Student: The target is a response regulatory domain-containing protein from Bacteria.
Target sequence: MANEIVLVYSDNSLVRAAIKRAITPSPSPESAPITIKEFATADALRGYFDDKGQAALVIVDGEATPEGGLGLARQLKDEIYQAPPIVGIIAREADRWLATWARVDAIAFHPIDPRALAREVAVLLTQKMVVSSASSQPSH
Starting nanobody, numbered sequentially from its first residue: QVQLQESGGGLVQAGGSLRLSCAVSGIISSTYKMYWYRQAPGKQRELVAIILTGGNTPYADSAKGRFTISRDNTKNTVYLQMDNLKPEDTAVYYCNAARGDVDYWGQGTQVTVSS

Predicted complex (target, then binder):
């Protein structure tokens, strides 16, 4: 069985490592195994889609530089037909507004809480009605 | 140490225009998101506009079509061009630079719009 492909964008290798630890080999015992593809630049991530790459989910670091993940997420949602679900990681409560503007499907916060991130990822990958303590709705 | 200083506020008649400036001193890279907020007396501070590190410029609904945020990297300055001003735009306007859990705020500049 092919693993679900999850794309991870941050210029910061420590952030990418924290994401991987949270969701590898899968975000929950009930989830299918995943394959993570890491991207250190926004151009590389765009290039993956330009080359017709497939993904079940994208995780973007809203604090990435020189191009923040929320601007990239907005572009993916605008330009890709049936863009995959996107998790946006933000540093401040005030930036929930940006996550909504970017049309991400779920948010997580820096510093990364592995359990909270894994829950959001598991929900989006399965697209089930999952009862959890973390909300997948933007209002949180 | 980064310091932000707003300028360009003042008294203007409704329908008029103002250009706010946020001069940035110290080491602040293009890796910071730059925000304009405003706060009217007795109200909570509210977002007006953002310039993202990638160049996108989200606007609050109250600002869309009337306000334009921009950056001049050679002058290390962020601007807010405000056109077609309304009395409801009366507030202290604050510049904010943020990256991660680090942020910096200016002291604010007063904008007063008379009818």
Every structure and every outcome we discuss is computed; none is a laboratory measurement. The first round pairs T53N with Y59F, both in the binder's CDR2. How does it fare?

Tutor: The pair is predicted to impair binding severely, so the start remains the parent. In the parent, binder T53 uses its side chain to hydrogen-bond the backbone of target P66 and G68. N53 only grazes P66, E67 and G68, without those bonds. Residue 59 touches target W97 lightly as either Y or F. The lost bonds are a plausible reason, but the two replacements came together, so neither can be blamed alone.

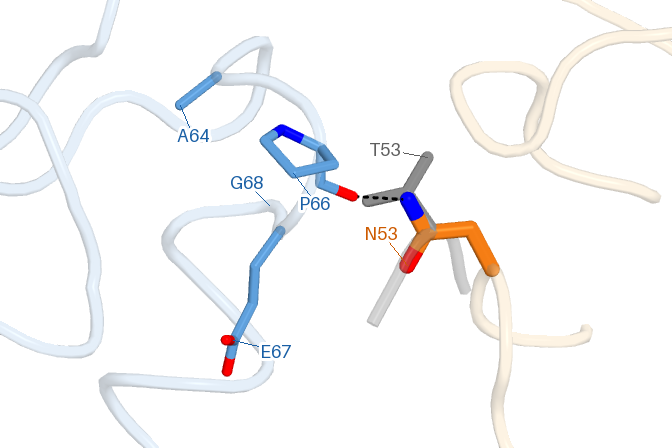
T53N in close-up, with the old side chain gray, the new one orange and target residues A64, P66, E67 and G68 blue. Only one of the repeated predictions is pictured each time, with dashes for its possible hydrogen bonds; some don't hold up in repeat predictions, and the text doesn't count them.

Student: Next is P58Q, a single replacement in CDR2. What happens when this proline becomes glutamine?

Tutor: It ranks far lower, and the parent is unchanged. P58 lies against target W97, L98 and W101, a greasy, largely aromatic patch. The model gives no trustworthy placement for Q58, so its new contacts can't be read. A likely reason is that a flexible, polar side chain replaces a compact, rigid, nonpolar one.

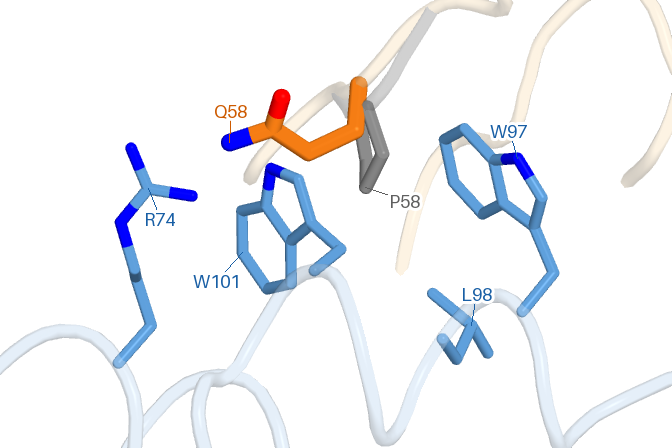
P58Q, laid onto the earlier design's pose, near target residues R74, W97, L98 and W101.

Student: Now G100N, alone, in CDR3. What does a side chain do where there was none?

Tutor: The modelled interaction gets stronger, and G100N becomes part of the new parent. The binder's own backbone at position 100 hydrogen-bonds target E63 before and after. What N100 adds is a side chain resting against E63. That extra contact probably helps, since a polar amide is at ease beside an acid.

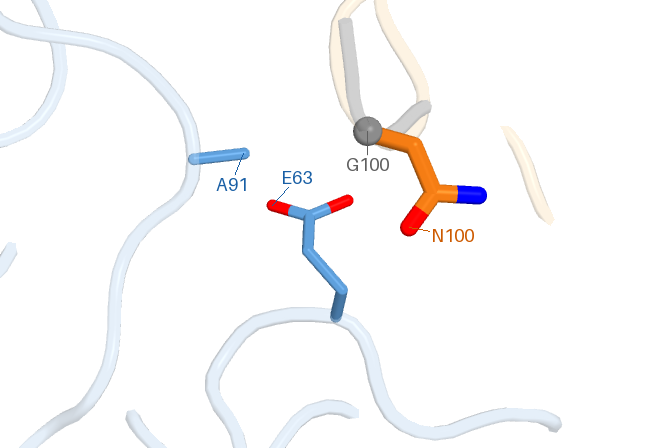
G100N beside target residues E63 and A91.

Student: From that parent, the next round combines N56Y and P58V, both in CDR2. What is the result?

Tutor: The complex is predicted to be strongly destabilized, and the parent stays. N56 sits against target W101; Y56 turns to E67 and Q75, hydrogen-bonding both, and also touches G71. V58 still covers W97 and W101, and reaches L98 too. On contacts alone this looks healthy, so they don't explain the drop. Valine does lack proline's rigidity, but the round can't separate the two replacements.

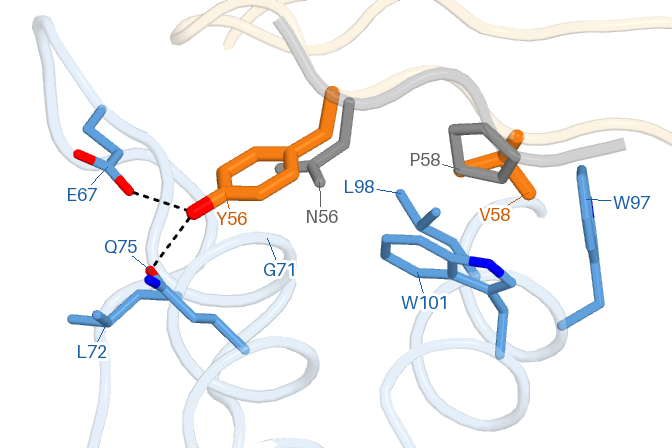
N56Y+P58V near target residues E67, G71, L72, Q75, W97, L98 and W101.

Student: Then Y35W in CDR1 comes with I50V in CDR2. Where does that land?

Tutor: Predicted binding hardly moves, so the parent is kept. Y35 hydrogen-bonds target R92 and D95 and lies against R92. W35 gives up those bonds and settles on W97 and L98 instead. V50, smaller than isoleucine, merely brushes the same two residues that I50 covered. Perhaps tryptophan's large aromatic surface makes up for the lost polar contacts, though only the sum of both changes is known.

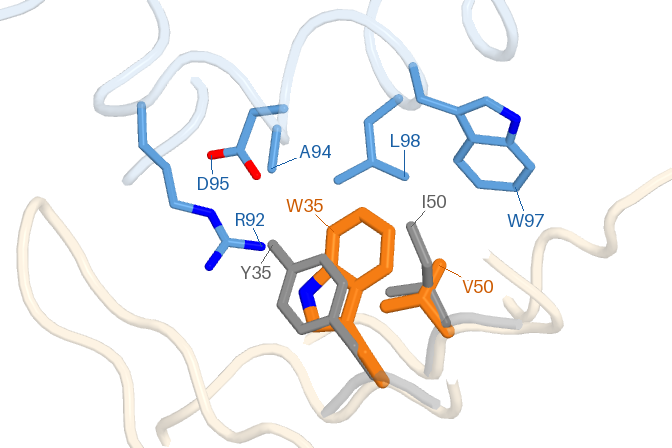
Y35W+I50V near target residues R92, A94, D95, W97 and L98.

Student: The next round puts N56E in CDR2 together with D101R in CDR3. One adds a negative charge, the other reverses one. What follows?

Tutor: This pair is predicted to improve binding, and both replacements join the parent. E56 keeps the contact with target W101 and adds one with G71, although it sits near E67, which has the same charge. R101 lightly touches A91, H110 and P111, where D101 reached only A91. Elsewhere, binder A98 now rests on R92, while T53 loses its bond to the backbone of G68. The broader contact may outweigh the E56–E67 repulsion, but the gain belongs to the pair.

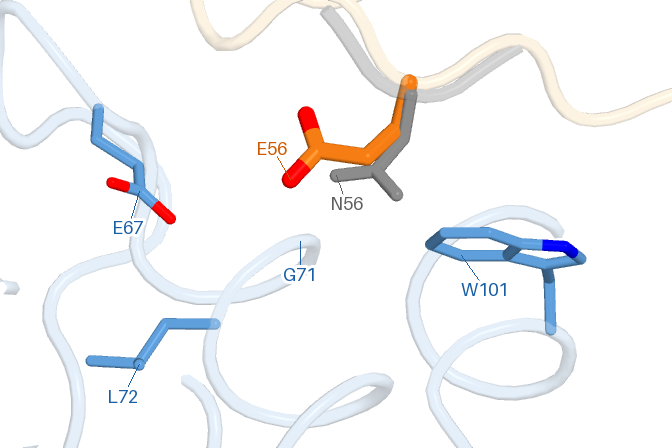
N56E near target residues E67, G71, L72 and W101.

Student: Position 101 changes again: R101H, with D103E, both in CDR3. How does this round rank?

Tutor: It ranks higher, and the parent now carries H101 and E103. R101 had only light contacts. The H101 side chain hydrogen-bonds the backbone of target A91 and H110 and lies against both residues. E103 keeps the salt bridge to R92 that D103 made, as expected when one acid replaces another. The new bonds at 101 are the clearest change, so they may well contribute, but D103E could matter too.

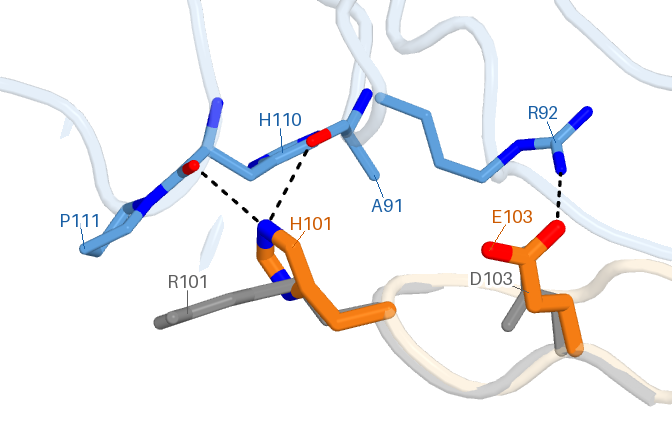
R101H+D103E near target residues A91, R92, H110 and P111.

Student: L52V is on its own, in CDR2. It trims a leucine slightly. Does that matter?

Tutor: Yes: the modelled interaction gets weaker, and the parent stands. L52 rests on target L98 and W101; V52 reaches only L98. T53 regains its bond to the backbone of G68, yet that doesn't rescue the design. The shorter side chain probably leaves W101 less well covered.

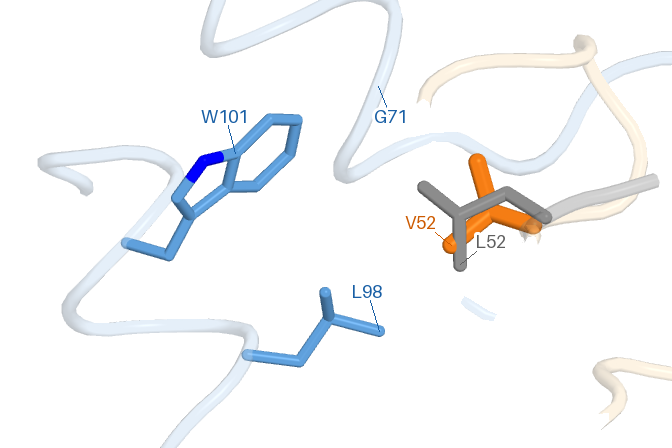
L52V near target residues G71, L98 and W101.

Student: What about T53V in CDR2 with R99S in CDR3?

Tutor: Binding is predicted to be impaired, and the parent is retained. In this parent the T53 side chain hydrogen-bonds the backbone of target P66. V53 can't make that bond and simply leans on P66. Residue 99 has only slight contact with E63 either way, and E56 loses its contact with G71. Valine is close to threonine in size but has no hydroxyl, so the missing bond is a reasonable suspect, with R99S not excluded.

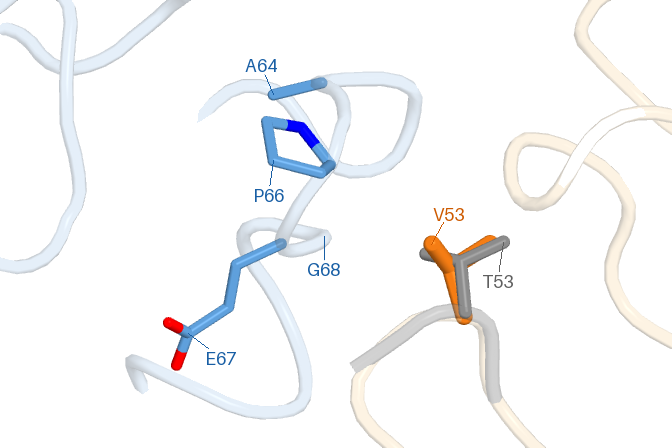
T53V near target residues A64, P66, E67 and G68.

Student: The following round replaces Y35 with aspartate and N96 with tryptophan: Y35D in CDR1, N96W in CDR3. The outcome?

Tutor: It ranks far lower, and the parent doesn't change. Y35 bonds target R92 and D95 and lies against R92, while N96 also hydrogen-bonds R92. Neither new residue has a placement that can be trusted. D35 loses the aromatic ring and brings a negative charge near D95, which may be costly, but N96W is equally open to blame.

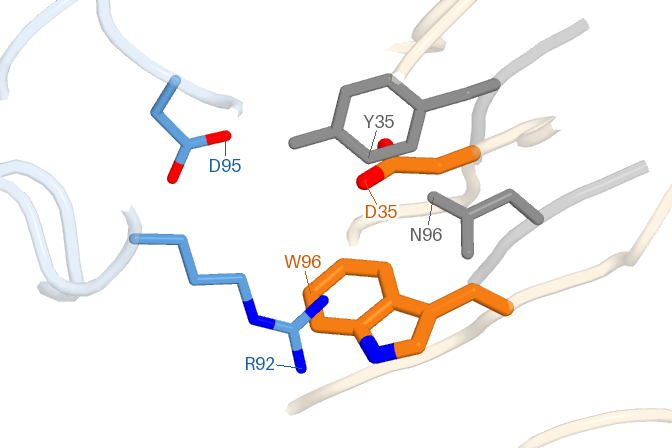
Y35D+N96W near target residues R92 and D95.

Student: L52F and G54Y come together, both in CDR2. What do two aromatic rings do here?

Tutor: They are predicted to destabilize the complex badly, leaving the parent as it was. F52 still covers target L98 and W101, as L52 did. Y54 lies against E67, where G54 only skimmed P66 and E67. Meanwhile K33 loses its salt bridge with D95, and E56 its contact with G71. Added bulk may disturb these neighbors, though which ring is responsible can't be told.

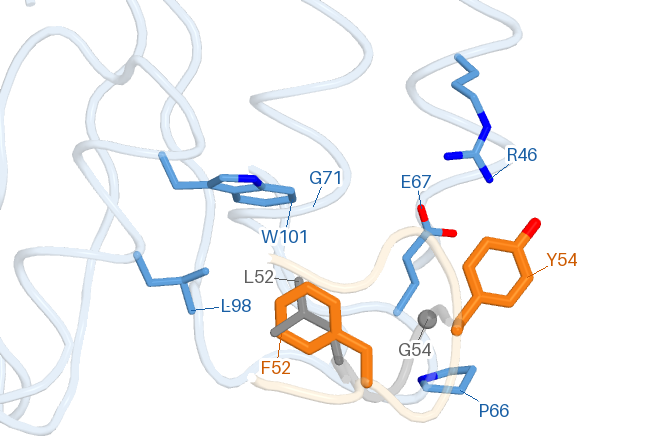
L52F+G54Y near target residues R46, P66, E67, G71, L98 and W101.

Student: And P58Y in CDR2 with H101L in CDR3?

Tutor: A severe loss of binding is predicted, so the parent holds. P58 covers target W97, L98 and W101; H101 bonds the backbone of A91 and H110. The model places neither replacement reliably. Leucine's side chain can't hydrogen-bond, and tyrosine lacks proline's compact, rigid shape, so either change could plausibly hurt.

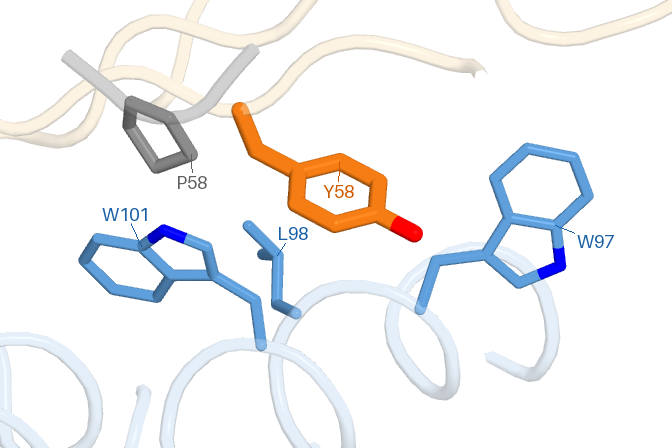
P58Y near target residues W97, L98 and W101.

Student: Next, K33H in CDR1 and G54D in CDR2. How do they do?

Tutor: They rank far lower than the parent, which stays. K33 forms salt bridges with target E63 and D95, and G54 barely meets P66 and E67. No dependable placement emerges for H33 or D54. Histidine is a weaker partner for acids than lysine, and D54 would add negative charge near E67. Both are possible reasons, and the round doesn't divide them.

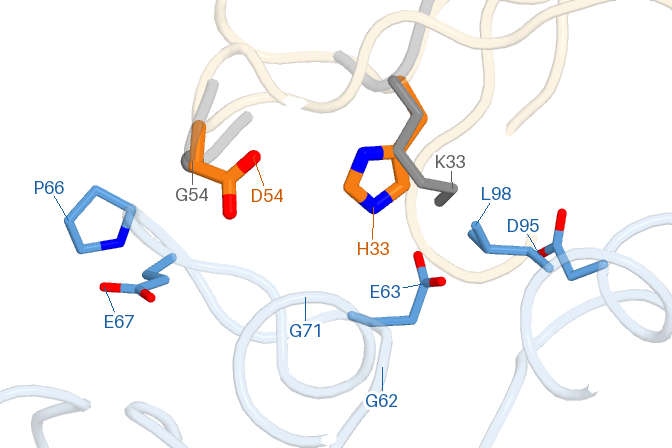
K33H+G54D near target residues G62, E63, P66, E67, G71, D95 and L98.

Student: K33E goes further and reverses the charge, with R99A in CDR3. What then?

Tutor: The modelled interaction gets weaker, and the parent is unchanged. The whole pose shifts. E33 drops the salt bridges with target E63 and D95 and uses its side chain to bond the backbone of G68. Y37 takes up contacts with R92 and D95 while Y35 loses its bonds to them, and I50 leaves W97. A99 touches T65 slightly instead of E63. An acid at 33 would face acids, which may drive the shift, but R99A is also present.

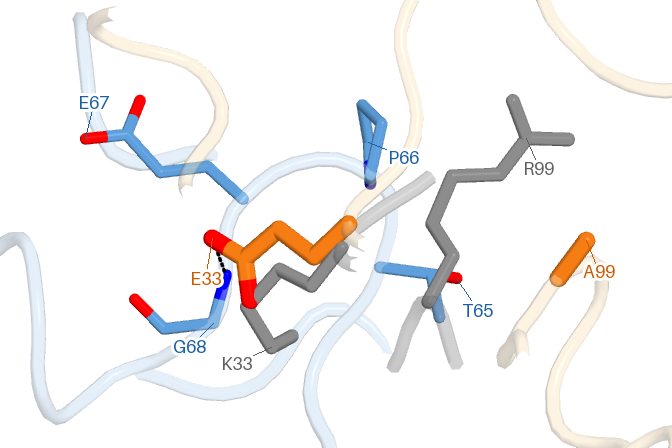
K33E+R99A near target residues T65, P66, E67 and G68, with the old binder laid onto the new pose.

Student: Y35A in CDR1 is joined by N100S in CDR3. Where does that rank?

Tutor: Far below the parent, which is kept. A35 has no lasting contact with the target, so the bonds to R92 and D95 vanish. S100 keeps the binder-backbone bond to E63 but not the side-chain contact. K33 ends up near R92, a like charge, and P58 leaves L98. T53 does regain its bond to the backbone of G68. Losing a large aromatic side chain is a likely cost, shared to an unknown degree with N100S.

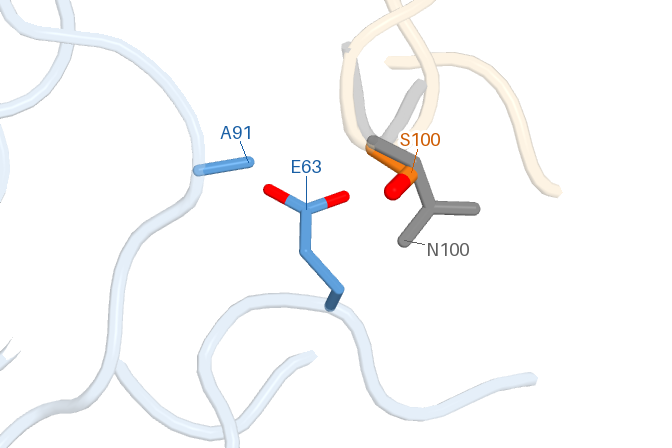
N100S beside target residues E63 and A91.

Student: Now G54V in CDR2 with N100L in CDR3. Do bulkier, greasier side chains help?

Tutor: No, the complex is predicted to be strongly destabilized, and the parent remains. V54 rests on target P66 and E67. L100 keeps both the backbone bond to E63 and the contact with it. K33 gains L98, while E56 loses G71. The contacts don't account for so large a drop; a greasy leucine beside an acid may be unfavorable, but G54V is just as much a candidate.

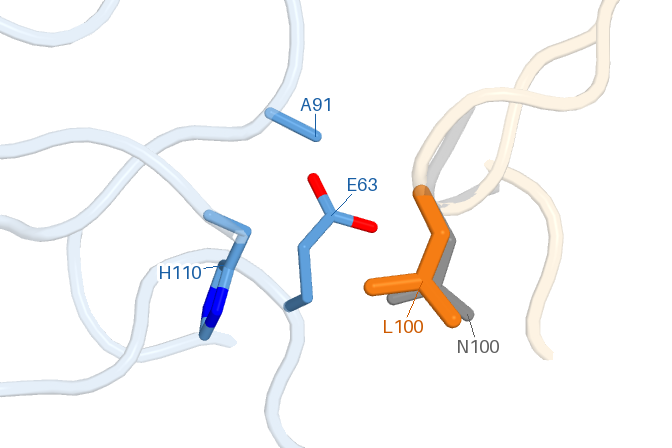
N100L near target residues E63, A91 and H110.

Student: Y59W stands alone in CDR2, a bigger aromatic for a smaller one. The result?

Tutor: It is predicted to impair binding severely, and the parent stays. Residue 59 only skims target W97 both before and after. T53 gains a bond to the backbone of G68, while N96 loses its bond to R92. That single loss hardly explains the size of the fall; tryptophan's extra bulk may strain the surroundings.

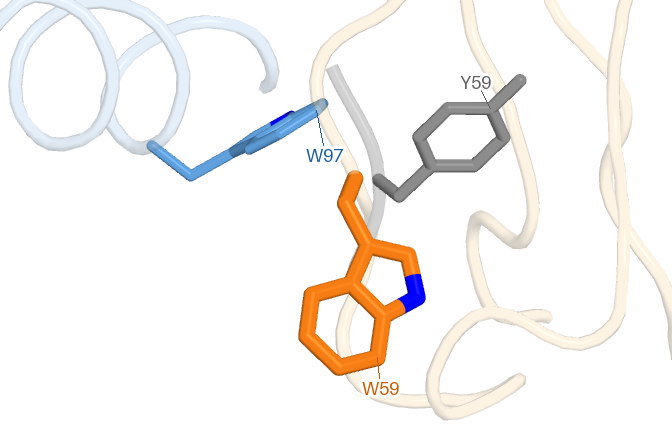
Y59W beside target residue W97.

Student: And P58S, also alone in CDR2?

Tutor: This ranks far lower too, so the parent is not replaced. S58 still meets target W97 and W101 but loses L98. Serine is smaller, more polar and less rigid than proline, which probably suits this greasy patch poorly.

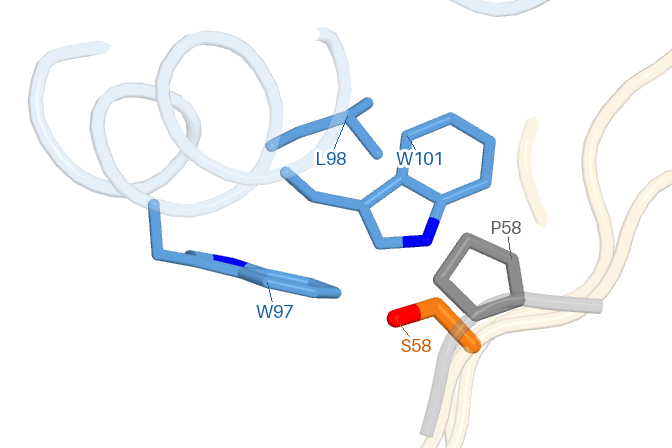
P58S near target residues W97, L98 and W101.

Student: Which design stands at the end?

Tutor: The parent from the R101H+D103E round, which is predicted to bind far better than the start. It carries N56E, G100N, D101H and D103E.
Final nanobody: QVQLQESGGGLVQAGGSLRLSCAVSGIISSTYKMYWYRQAPGKQRELVAIILTGGETPYADSAKGRFTISRDNTKNTVYLQMDNLKPEDTAVYYCNAARNHVEYWGQGTQVTVSS

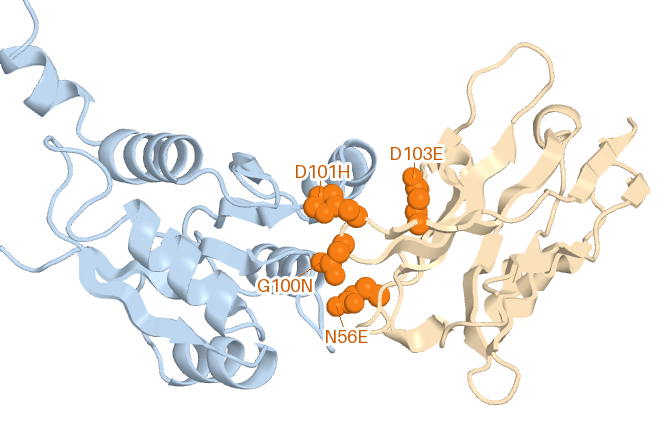
The whole final complex, with the target pale blue, the binder pale orange and the side chains that differ from the start shown as orange spheres.

Student: So what does this target want from a binder?

Tutor: The predictions favor a compact, greasy CDR2 surface against target W97, L98 and W101. P58 is the firmest lesson: glutamine and serine each fail badly alone, and valine and tyrosine fail in pairs. L52 should keep its length, since valine alone is worse; phenylalanine fails only alongside G54Y. Y59 should not become tryptophan.

Around the rim, the predictions favor polar and charged partners. K33 suits acidic E63 and D95, and both paired rounds that remove it do worse. Position 35 seems to need a large aromatic: tryptophan holds level in its pair, while aspartate and alanine fail in theirs. T53 appears useful for its side-chain bond to the target backbone near P66. An acid at 103 pairs with R92.

At 100, asparagine beats glycine on its own, while serine and leucine fall in mixed rounds. Histidine at 101 and glutamate at 56 look favorable, but each arrived with a partner. Avoid side chains at G54, with some doubt: all three tried rank far lower, always in company. Finally, don't judge by contacts alone, because several replacements keep or add them and are still predicted to bind worse.